Side-chain preferences of a minibinder against QueE from Hyperthermus butylicus

A helical histidine, whose ring can both pack against nonpolar groups and form hydrogen bonds, is the most distinctive residue of the site considered here. The site belongs to 7-carboxy-7-deazaguanine synthase (QueE) from Hyperthermus butylicus and also includes leucines, charged residues and several loops. All structures and outcomes described below are predictions from modelling, and none has been checked by experiment.

The target has the sequence: MSRSARRKTSALNTVLRVVEVFASIQGEGPFTGTYSVFVRLAGCNLRCPFCDTRYAWSLEAGKPLGVEELVEEIARYEPSLVVITGGEPLLQRHPLNSLVEGLESLGLRVQLETNGILPAPARDEQLWRVYHVVSPKDVPVRVPGAKLHPSWVDYARATGRAWFKFLVANEQHVREVAEYVAKLGIPRSRVYIMPLTPEKLDMKELLELHSRIASLAVKWRLNFSPRLHLLVQLP

The starting binder, a helical protein of 108 residues, has the sequence: GSLEELFEEFLEITYEMLEHIYKAMDAAERGDEETAKKHIEEALKLSEKLLEIARKAGSPELEKLARHLHETIKEMKEAFEKGDFERAIELMWEIIETVFEIIDIIES

The predicted pose of the binder on its target:
Amino acid sequence: MSRSARRKTSALNTVLRVVEVFASIQGEGPFTGTYSVFVRLAGCNLRCPFCDTRYAWSLEAGKPLGVEELVEEIARYEPSLVVITGGEPLLQRHPLNSLVEGLESLGLRVQLETNGILPAPARDEQLWRVYHVVSPKDVPVRVPGAKLHPSWVDYARATGRAWFKFLVANEQHVREVAEYVAKLGIPRSRVYIMPLTPEKLDMKELLELHSRIASLAVKWRLNFSPRLHLLVQLP
Amino acid sequence: GSLEELFEEFLEITYEMLEHIYKAMDAAERGDEETAKKHIEEALKLSEKLLEIARKAGSPELEKLARHLHETIKEMKEAFEKGDFERAIELMWEIIETVFEIIDIIES
Repeated sequence: MSRSARRKTSALNTVLRVVEVFASIQGEGPFTGTYSVFVRLAGCNLRCPFCDTRYAWSLEAGKPLGVEELVEEIARYEPSLVVITGGEPLLQRHPLNSLVEGLESLGLRVQLETNGILPAPARDEQLWRVYHVVSPKDVPVRVPGAKLHPSWVDYARATGRAWFKFLVANEQHVREVAEYVAKLGIPRSRVYIMPLTPEKLDMKELLELHSRIASLAVKWRLNFSPRLHLLVQLP
Repeated sequence: GSLEELFEEFLEITYEMLEHIYKAMDAAERGDEETAKKHIEEALKLSEKLLEIARKAGSPELEKLARHLHETIKEMKEAFEKGDFERAIELMWEIIETVFEIIDIIES
């Protein structure tokens, strides 16, 4: 490859379609409460009826940003955690690996959020070394086409860097999750259940739902994930 | 299989094809032309399978998109072989956009 060819292919590898970048608190999963910068990537391979970020579904929702520019923007926030989310971030896998490389070169800790349809990172990817919160959408919520790729369980065992988070509305859903993770061999210490919140709940209803699901987590010996940002009214 | 099974297979092969496209571009960036060519050839084979599945599914819309993918990957291969890497990058984005169209059709 000529120098010019490498520069042009590097441009493809160094551009992401980004919907938004903002500072907030990680409200879900194992890093709940951490001061974070969120990077929402455009494009999703699902159309979940309960999705609260539908504006990120289309690739055209994102603006092209250079990875180096994005690393600089993120760094200015001085985050304790960089959360890469979307849509489905792994649809932009190649430039995403470049972003992760840039962030790690600055010592920034990275977490990816994924629906787990696309394969887990390979050993030779920059994504191999970051944390992943995998939110399967086939159980209990049964989104069509949402089959979890089996490599995520293998990745979690090999690295200890993946957790599995499930949306649940009731005890029947929790039972289904418990059966599902047992079948796949996912240990309870890696499993979170989280309230499936309707679009419009007042604060009392939101707290009651959190209380019910948290009680079920205790009953079923699973970890509980709040939606903390909703409770404290942050983005 | 059923129509649902054909659509699921179509998506799985589409994702595998896209992964090869990304690996080809990564290898090209490293100057590893042999690896890049290997992945482009795999992507091309997978796009032929997509056309076969679309025909089996009897979906004119998917067949049109599968044909577009196949032809775009062929053009990308030719651009890559000629050293026209600016053109190859443009075609890569067209492939990605077509993949999102396929996802929208199947997931809707």

Each design is made from, and compared with, the best one so far, called the reference. The starting binder is the first reference, and it cannot be placed on the target with confidence.

The first design, E19F+D26E+E29K, is predicted to be neutral, ranking as poorly as the reference. Along helix 1 of the binder, it replaces an acid with an aromatic ring, lengthens another acid and reverses a charge. No reliable binding mode emerges, so there are no contacts to interpret, and the changes are dropped.

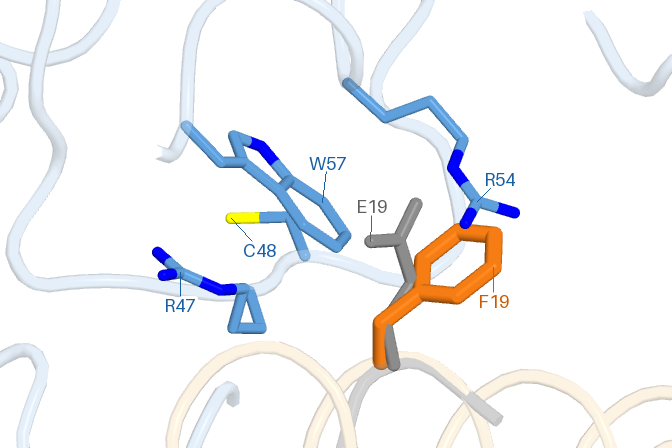
E19F is shown near target Arg47, Cys48, Arg54 and Trp57, with the old binder laid onto the new pose, the old side chain gray, the new one orange and target residues blue. These views use one predicted model apiece and draw its polar contacts as dashes; the text goes by what most predictions agree on, which may be fewer bonds.

Y15T+E29H+F100Q ranks no higher than the reference. It exchanges aromatic side chains on helices 1 and 4 for smaller polar ones and puts a histidine at position 29. The placement of the binder remains uncertain, and the starting sequence stays in use.

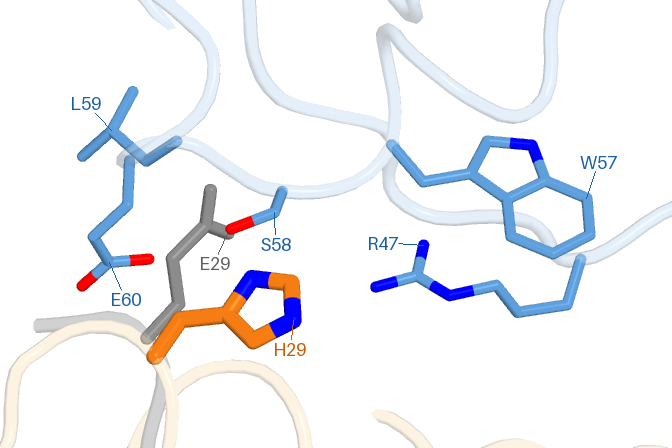
E29H is shown with target Arg47, Trp57, Ser58, Leu59 and Glu60, the old binder overlaid on the new pose.

Y22L+D26H+I89V is likewise predicted to be neutral. Removing a phenol ring and a negative charge from helix 1, while shortening a branched side chain on helix 4, still yields no dependable complex. None of these changes is kept.

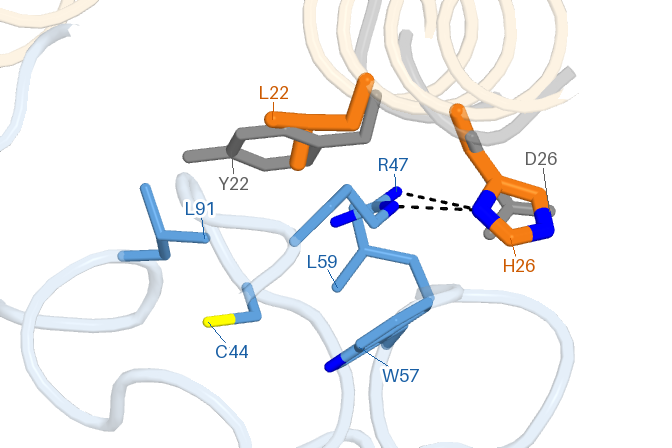
Y22L and D26H appear with target Cys44, Arg47, Trp57, Leu59 and Leu91, the old binder superposed on the new pose.

D26E+E29K+I96L scores far above the reference and replaces it. The binder now has a defined position, in which its Glu26 forms a hydrogen bond to the helical histidine of the target, His94. Binder Lys29 grazes target His94, Ser98 and Glu101, while Leu96 on helix 4 rests against Leu91 in a target loop. The extra methylene of glutamate may help it reach the histidine, and lysine should suit the neighbourhood of Glu101 better than an acid does. Both changes were also present in the first design, however, so their value seems to depend on gaining Leu96, keeping Glu19, or both.

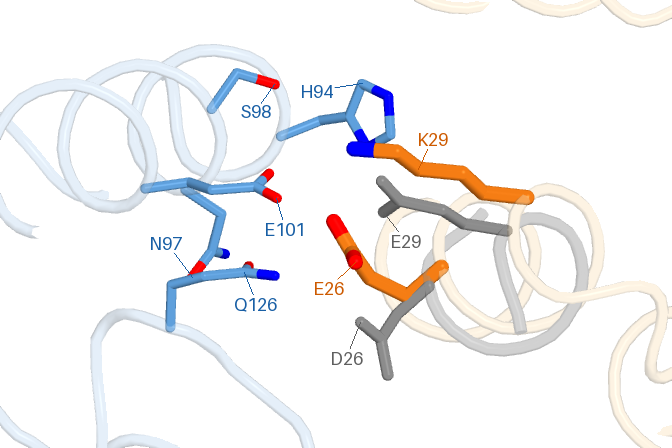
E29K and D26E are drawn with target His94, Asn97, Ser98, Glu101 and Gln126, the old binder laid onto the new pose.

I89Y+L96I is predicted to be beneficial and becomes the reference. On helix 4, Ile89 lay against target Asn13, whereas Tyr89 contacts target Thr14 and His94 and hydrogen-bonds to the backbone of Val15. Position 96 returns to isoleucine and retains only a marginal contact with target Leu91. The longer reach and hydroxyl group of tyrosine plausibly outweigh that loss, although the two changes are not separated. Leu96 is evidently dispensable in this setting.

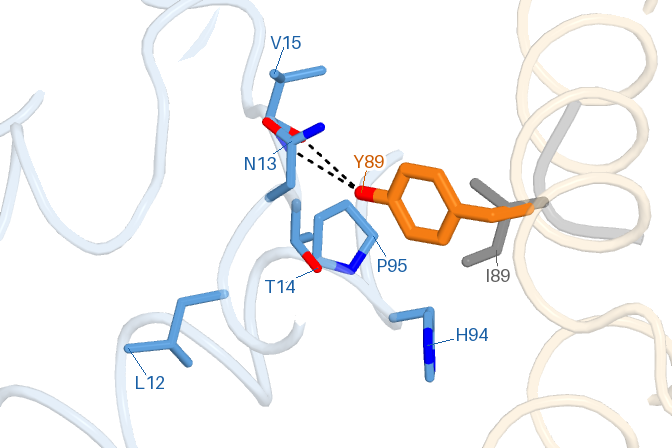
I89Y is shown among target Leu12, Asn13, Thr14, Val15, His94 and Pro95.

E26L+Y89I is predicted to be strongly deleterious and is discarded. In the reference, binder Glu26 hydrogen-bonds to target His94 and Asn97. A leucine side chain cannot do this, and it lies instead against the acidic Asp124 and Glu125, poor partners for a hydrocarbon. Ile89 gives up the backbone hydrogen bond of the tyrosine and only brushes His94. New packing between binder Glu107 and target Arg47 apparently does not compensate.

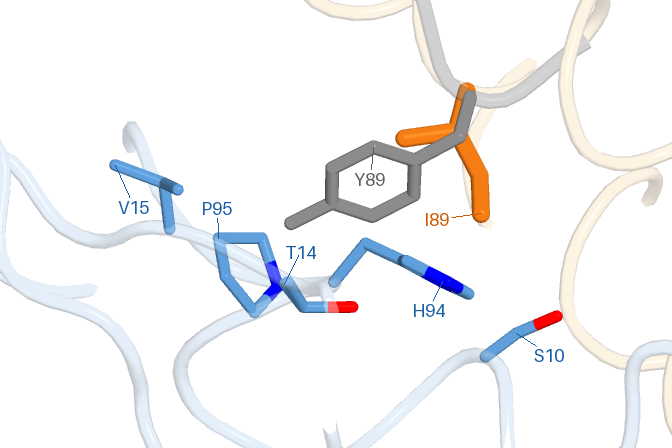
Y89I is shown beside target Ser10, Thr14, Val15, His94 and Pro95.

M25L+Y89I is predicted to be tolerated, ranking about level with the reference, which is retained. Leu25 on helix 1 sits against target His94 as the methionine did, suggesting that either nonpolar side chain can cover the ring. The Tyr89 contacts disappear again, as does the packing of binder Glu26 against target Asn97, at little net cost. By inference, E26L is the likelier cause of the preceding large drop.

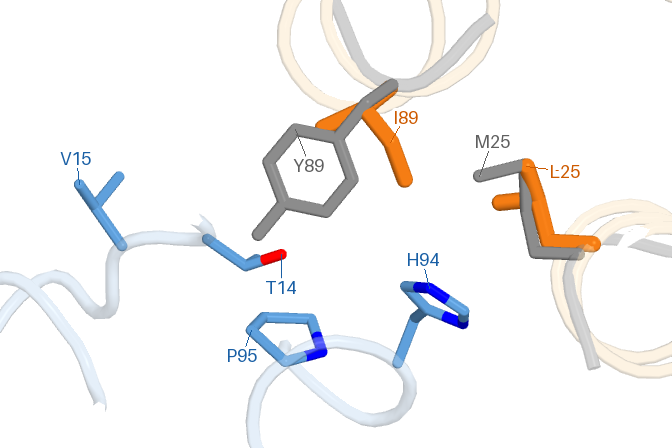
Y89I and M25L appear with target Thr14, Val15, His94 and Pro95.

E19L+Y89I scores far below the reference and is not kept. Glu19 on helix 1 had rested against Pro119 in a target loop, and the altered binder no longer has a trustworthy placement. Since Y89I is tolerated alongside M25L, suspicion falls on Leu19. Leucine could in principle pack against proline too, so the old contact does not explain the size of the loss.

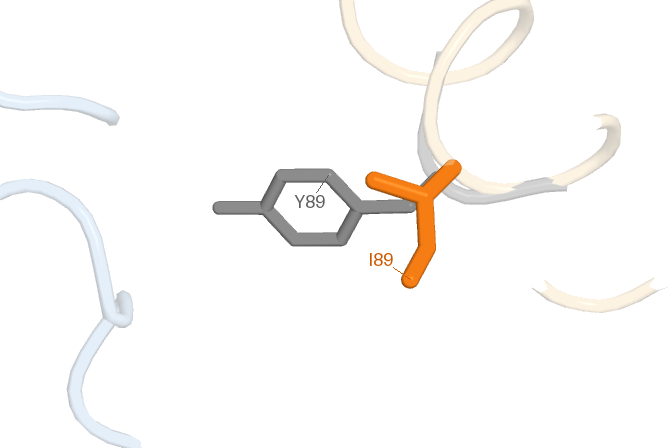
Y89I is seen in close-up, with the old binder overlaid on the new pose.

Y89I+E107W ranks slightly higher and is adopted as the reference. At the end of helix 4, Glu107 only skimmed target Asn45, Arg47, Pro144 and Gly145. Trp107 hydrogen-bonds to the backbone of Asn45 and packs against Arg47, Pro144 and Gly145. An indole seems well suited to these loops, offering a hydrogen-bond donor and a broad face for arginine, proline and the exposed backbone of glycine. Meanwhile, Ile89 has no persistent contact with the target, and binder Glu26 stops packing against Asn97, which may be why the net gain is small.

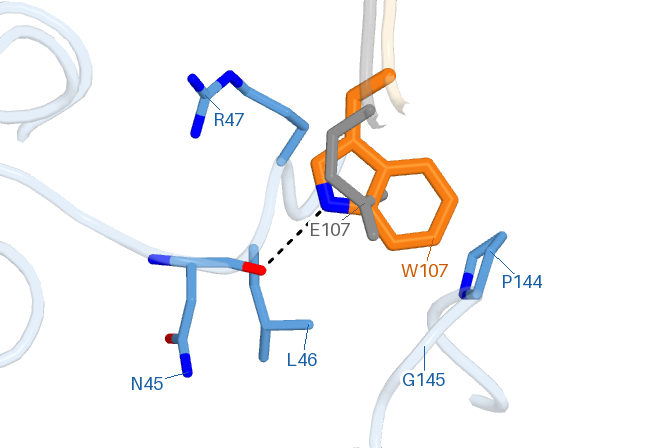
E107W is shown with target Asn45, Leu46, Arg47, Pro144 and Gly145.

The single change F85H is predicted to be neutral, and the reference stands. On helix 4, a glancing contact between Phe85 and target His94 gives way to an equally faint one between His85 and target Arg6. Elsewhere, binder Tyr22 gains packing against target Leu91. Position 85 appears to lie at the rim of the interface, where either ring will serve.

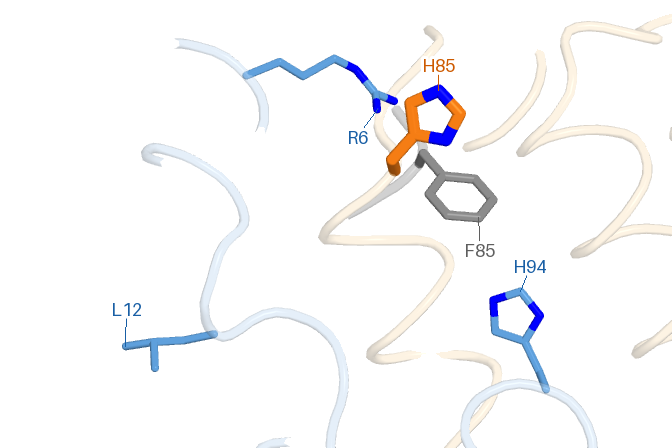
F85H is drawn with target Arg6, Leu12 and His94.

L11Y+W107E is predicted to be highly damaging and is rejected. Position 11 on helix 1 makes no lasting contact with the target as either leucine or tyrosine. Glu107 still lies against target Arg47, but loses the hydrogen bond to Asn45 and the packing against Pro144 and Gly145. Removal of the indole is the visible explanation, although Tyr11 could also disturb the binder's own structure.

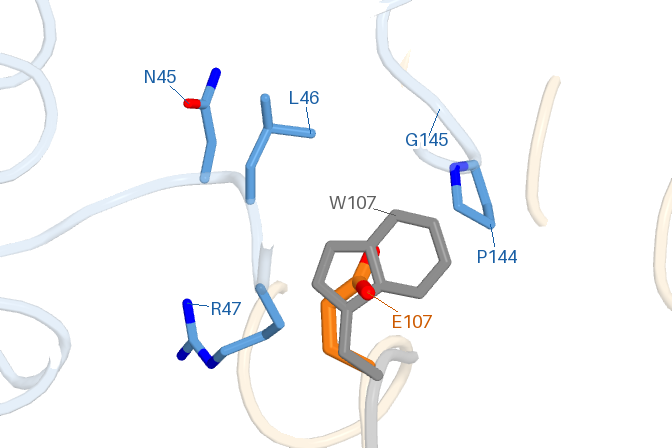
W107E appears beside target Asn45, Leu46, Arg47, Pro144 and Gly145.

D104E+W107E ranks lower than the reference, which again stays. Position 104 on helix 4 forms a salt bridge with target Arg47 whichever acid occupies it. Glu107, in contrast, only approaches Asn45, Arg47 and Pro144, where the tryptophan had made close contact. The decline therefore probably comes from position 107.

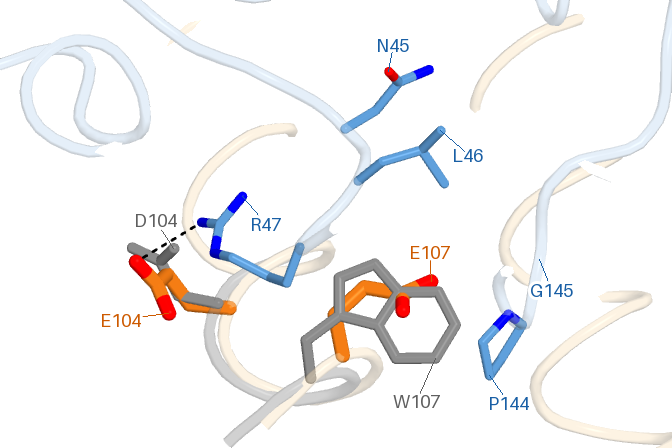
W107E and D104E are shown with target Asn45, Leu46, Arg47, Pro144 and Gly145.

With E97Y+W107E, the design scores far below the reference and is set aside. Glu97 on helix 4 had lightly touched target Arg17 and Leu59, and after the two changes no reliable complex is obtained. Losing the Trp107 contacts is a likely contributor. Replacing an acid near Arg17 with a bulky ring may add to the penalty, but the effects cannot be disentangled.

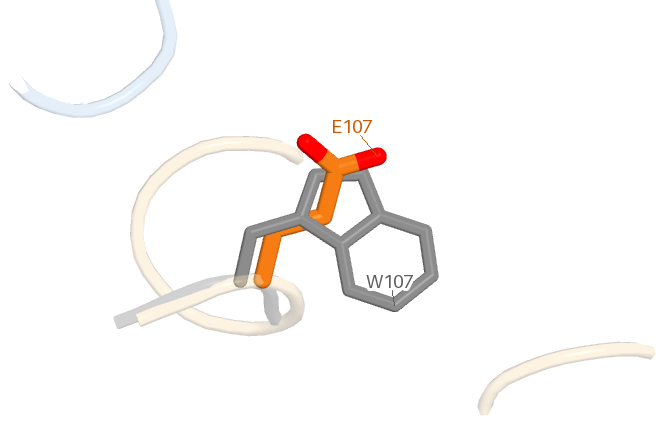
W107E is seen in close-up, with the old binder superposed on the new pose.

E19Y+E26L is predicted to be strongly deleterious and is not carried forward. It removes from helix 1 both the glutamate that rests on target Pro119 and the one that hydrogen-bonds to His94, and the binding mode becomes uncertain. This agrees with the earlier substitutions at both positions, without showing which matters more.

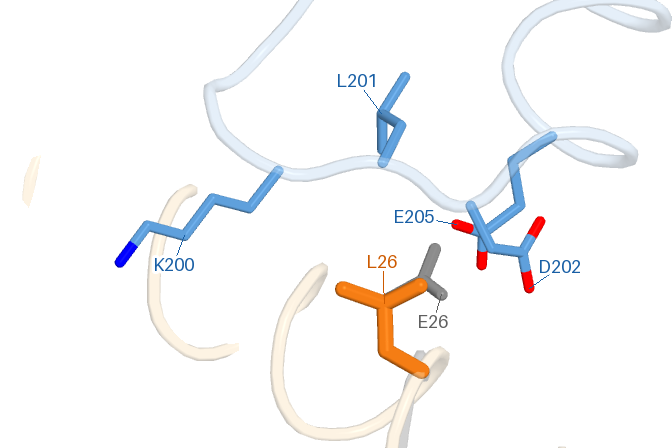
E26L is drawn with target Lys200, Leu201, Asp202 and Glu205, the old binder laid onto the new pose.

The best design overall is the one produced by Y89I+E107W, which ranks far higher than the start and has a confidently predicted interface. Because positions 89 and 96 have returned to isoleucine, it differs from the starting binder only by D26E+E29K+E107W.

Its sequence is: GSLEELFEEFLEITYEMLEHIYKAMEAAKRGDEETAKKHIEEALKLSEKLLEIARKAGSPELEKLARHLHETIKEMKEAFEKGDFERAIELMWEIIETVFEIIDIIWS

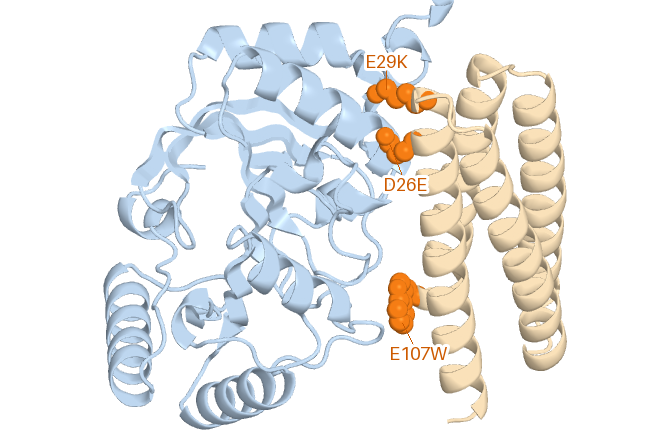
The whole final complex is shown with the target pale blue, the binder pale orange and the side chains that differ from the start as orange spheres.

The predictions favor a binder that engages target His94 mainly through helix 1 and the loops around Asn45 and Pro144 mainly through helix 4. At the histidine, they favor a hydrogen-bonding glutamate at binder position 26, with packing from Tyr22, Met25 and Met92. At the loops, they favor tryptophan at 107, accompanied by an acid at 104 that pairs with target Arg47. Aromatic binder residues cover much of the remaining surface: Tyr15 meets target Asn45, Ile117 and Leu118, Trp93 meets Val15, Arg17 and Gln92, and Phe100 meets Gly43, Cys44, Leu59 and Leu91. Binder Glu12, Lys29 and Arg30 form salt bridges with target Lys147, Glu101 and Asp124, respectively. These aromatic and charged contacts are seen in the modelled complex, but no design isolates their contributions.

There appears to be latitude at positions 85, 89 and 96, and room for leucine at 25. Although each was tried only alongside other changes, the predictions argue against leucine at 26, against giving up Trp107 for glutamate, and against replacing Glu19, which rests on target Pro119, with a large nonpolar or aromatic side chain.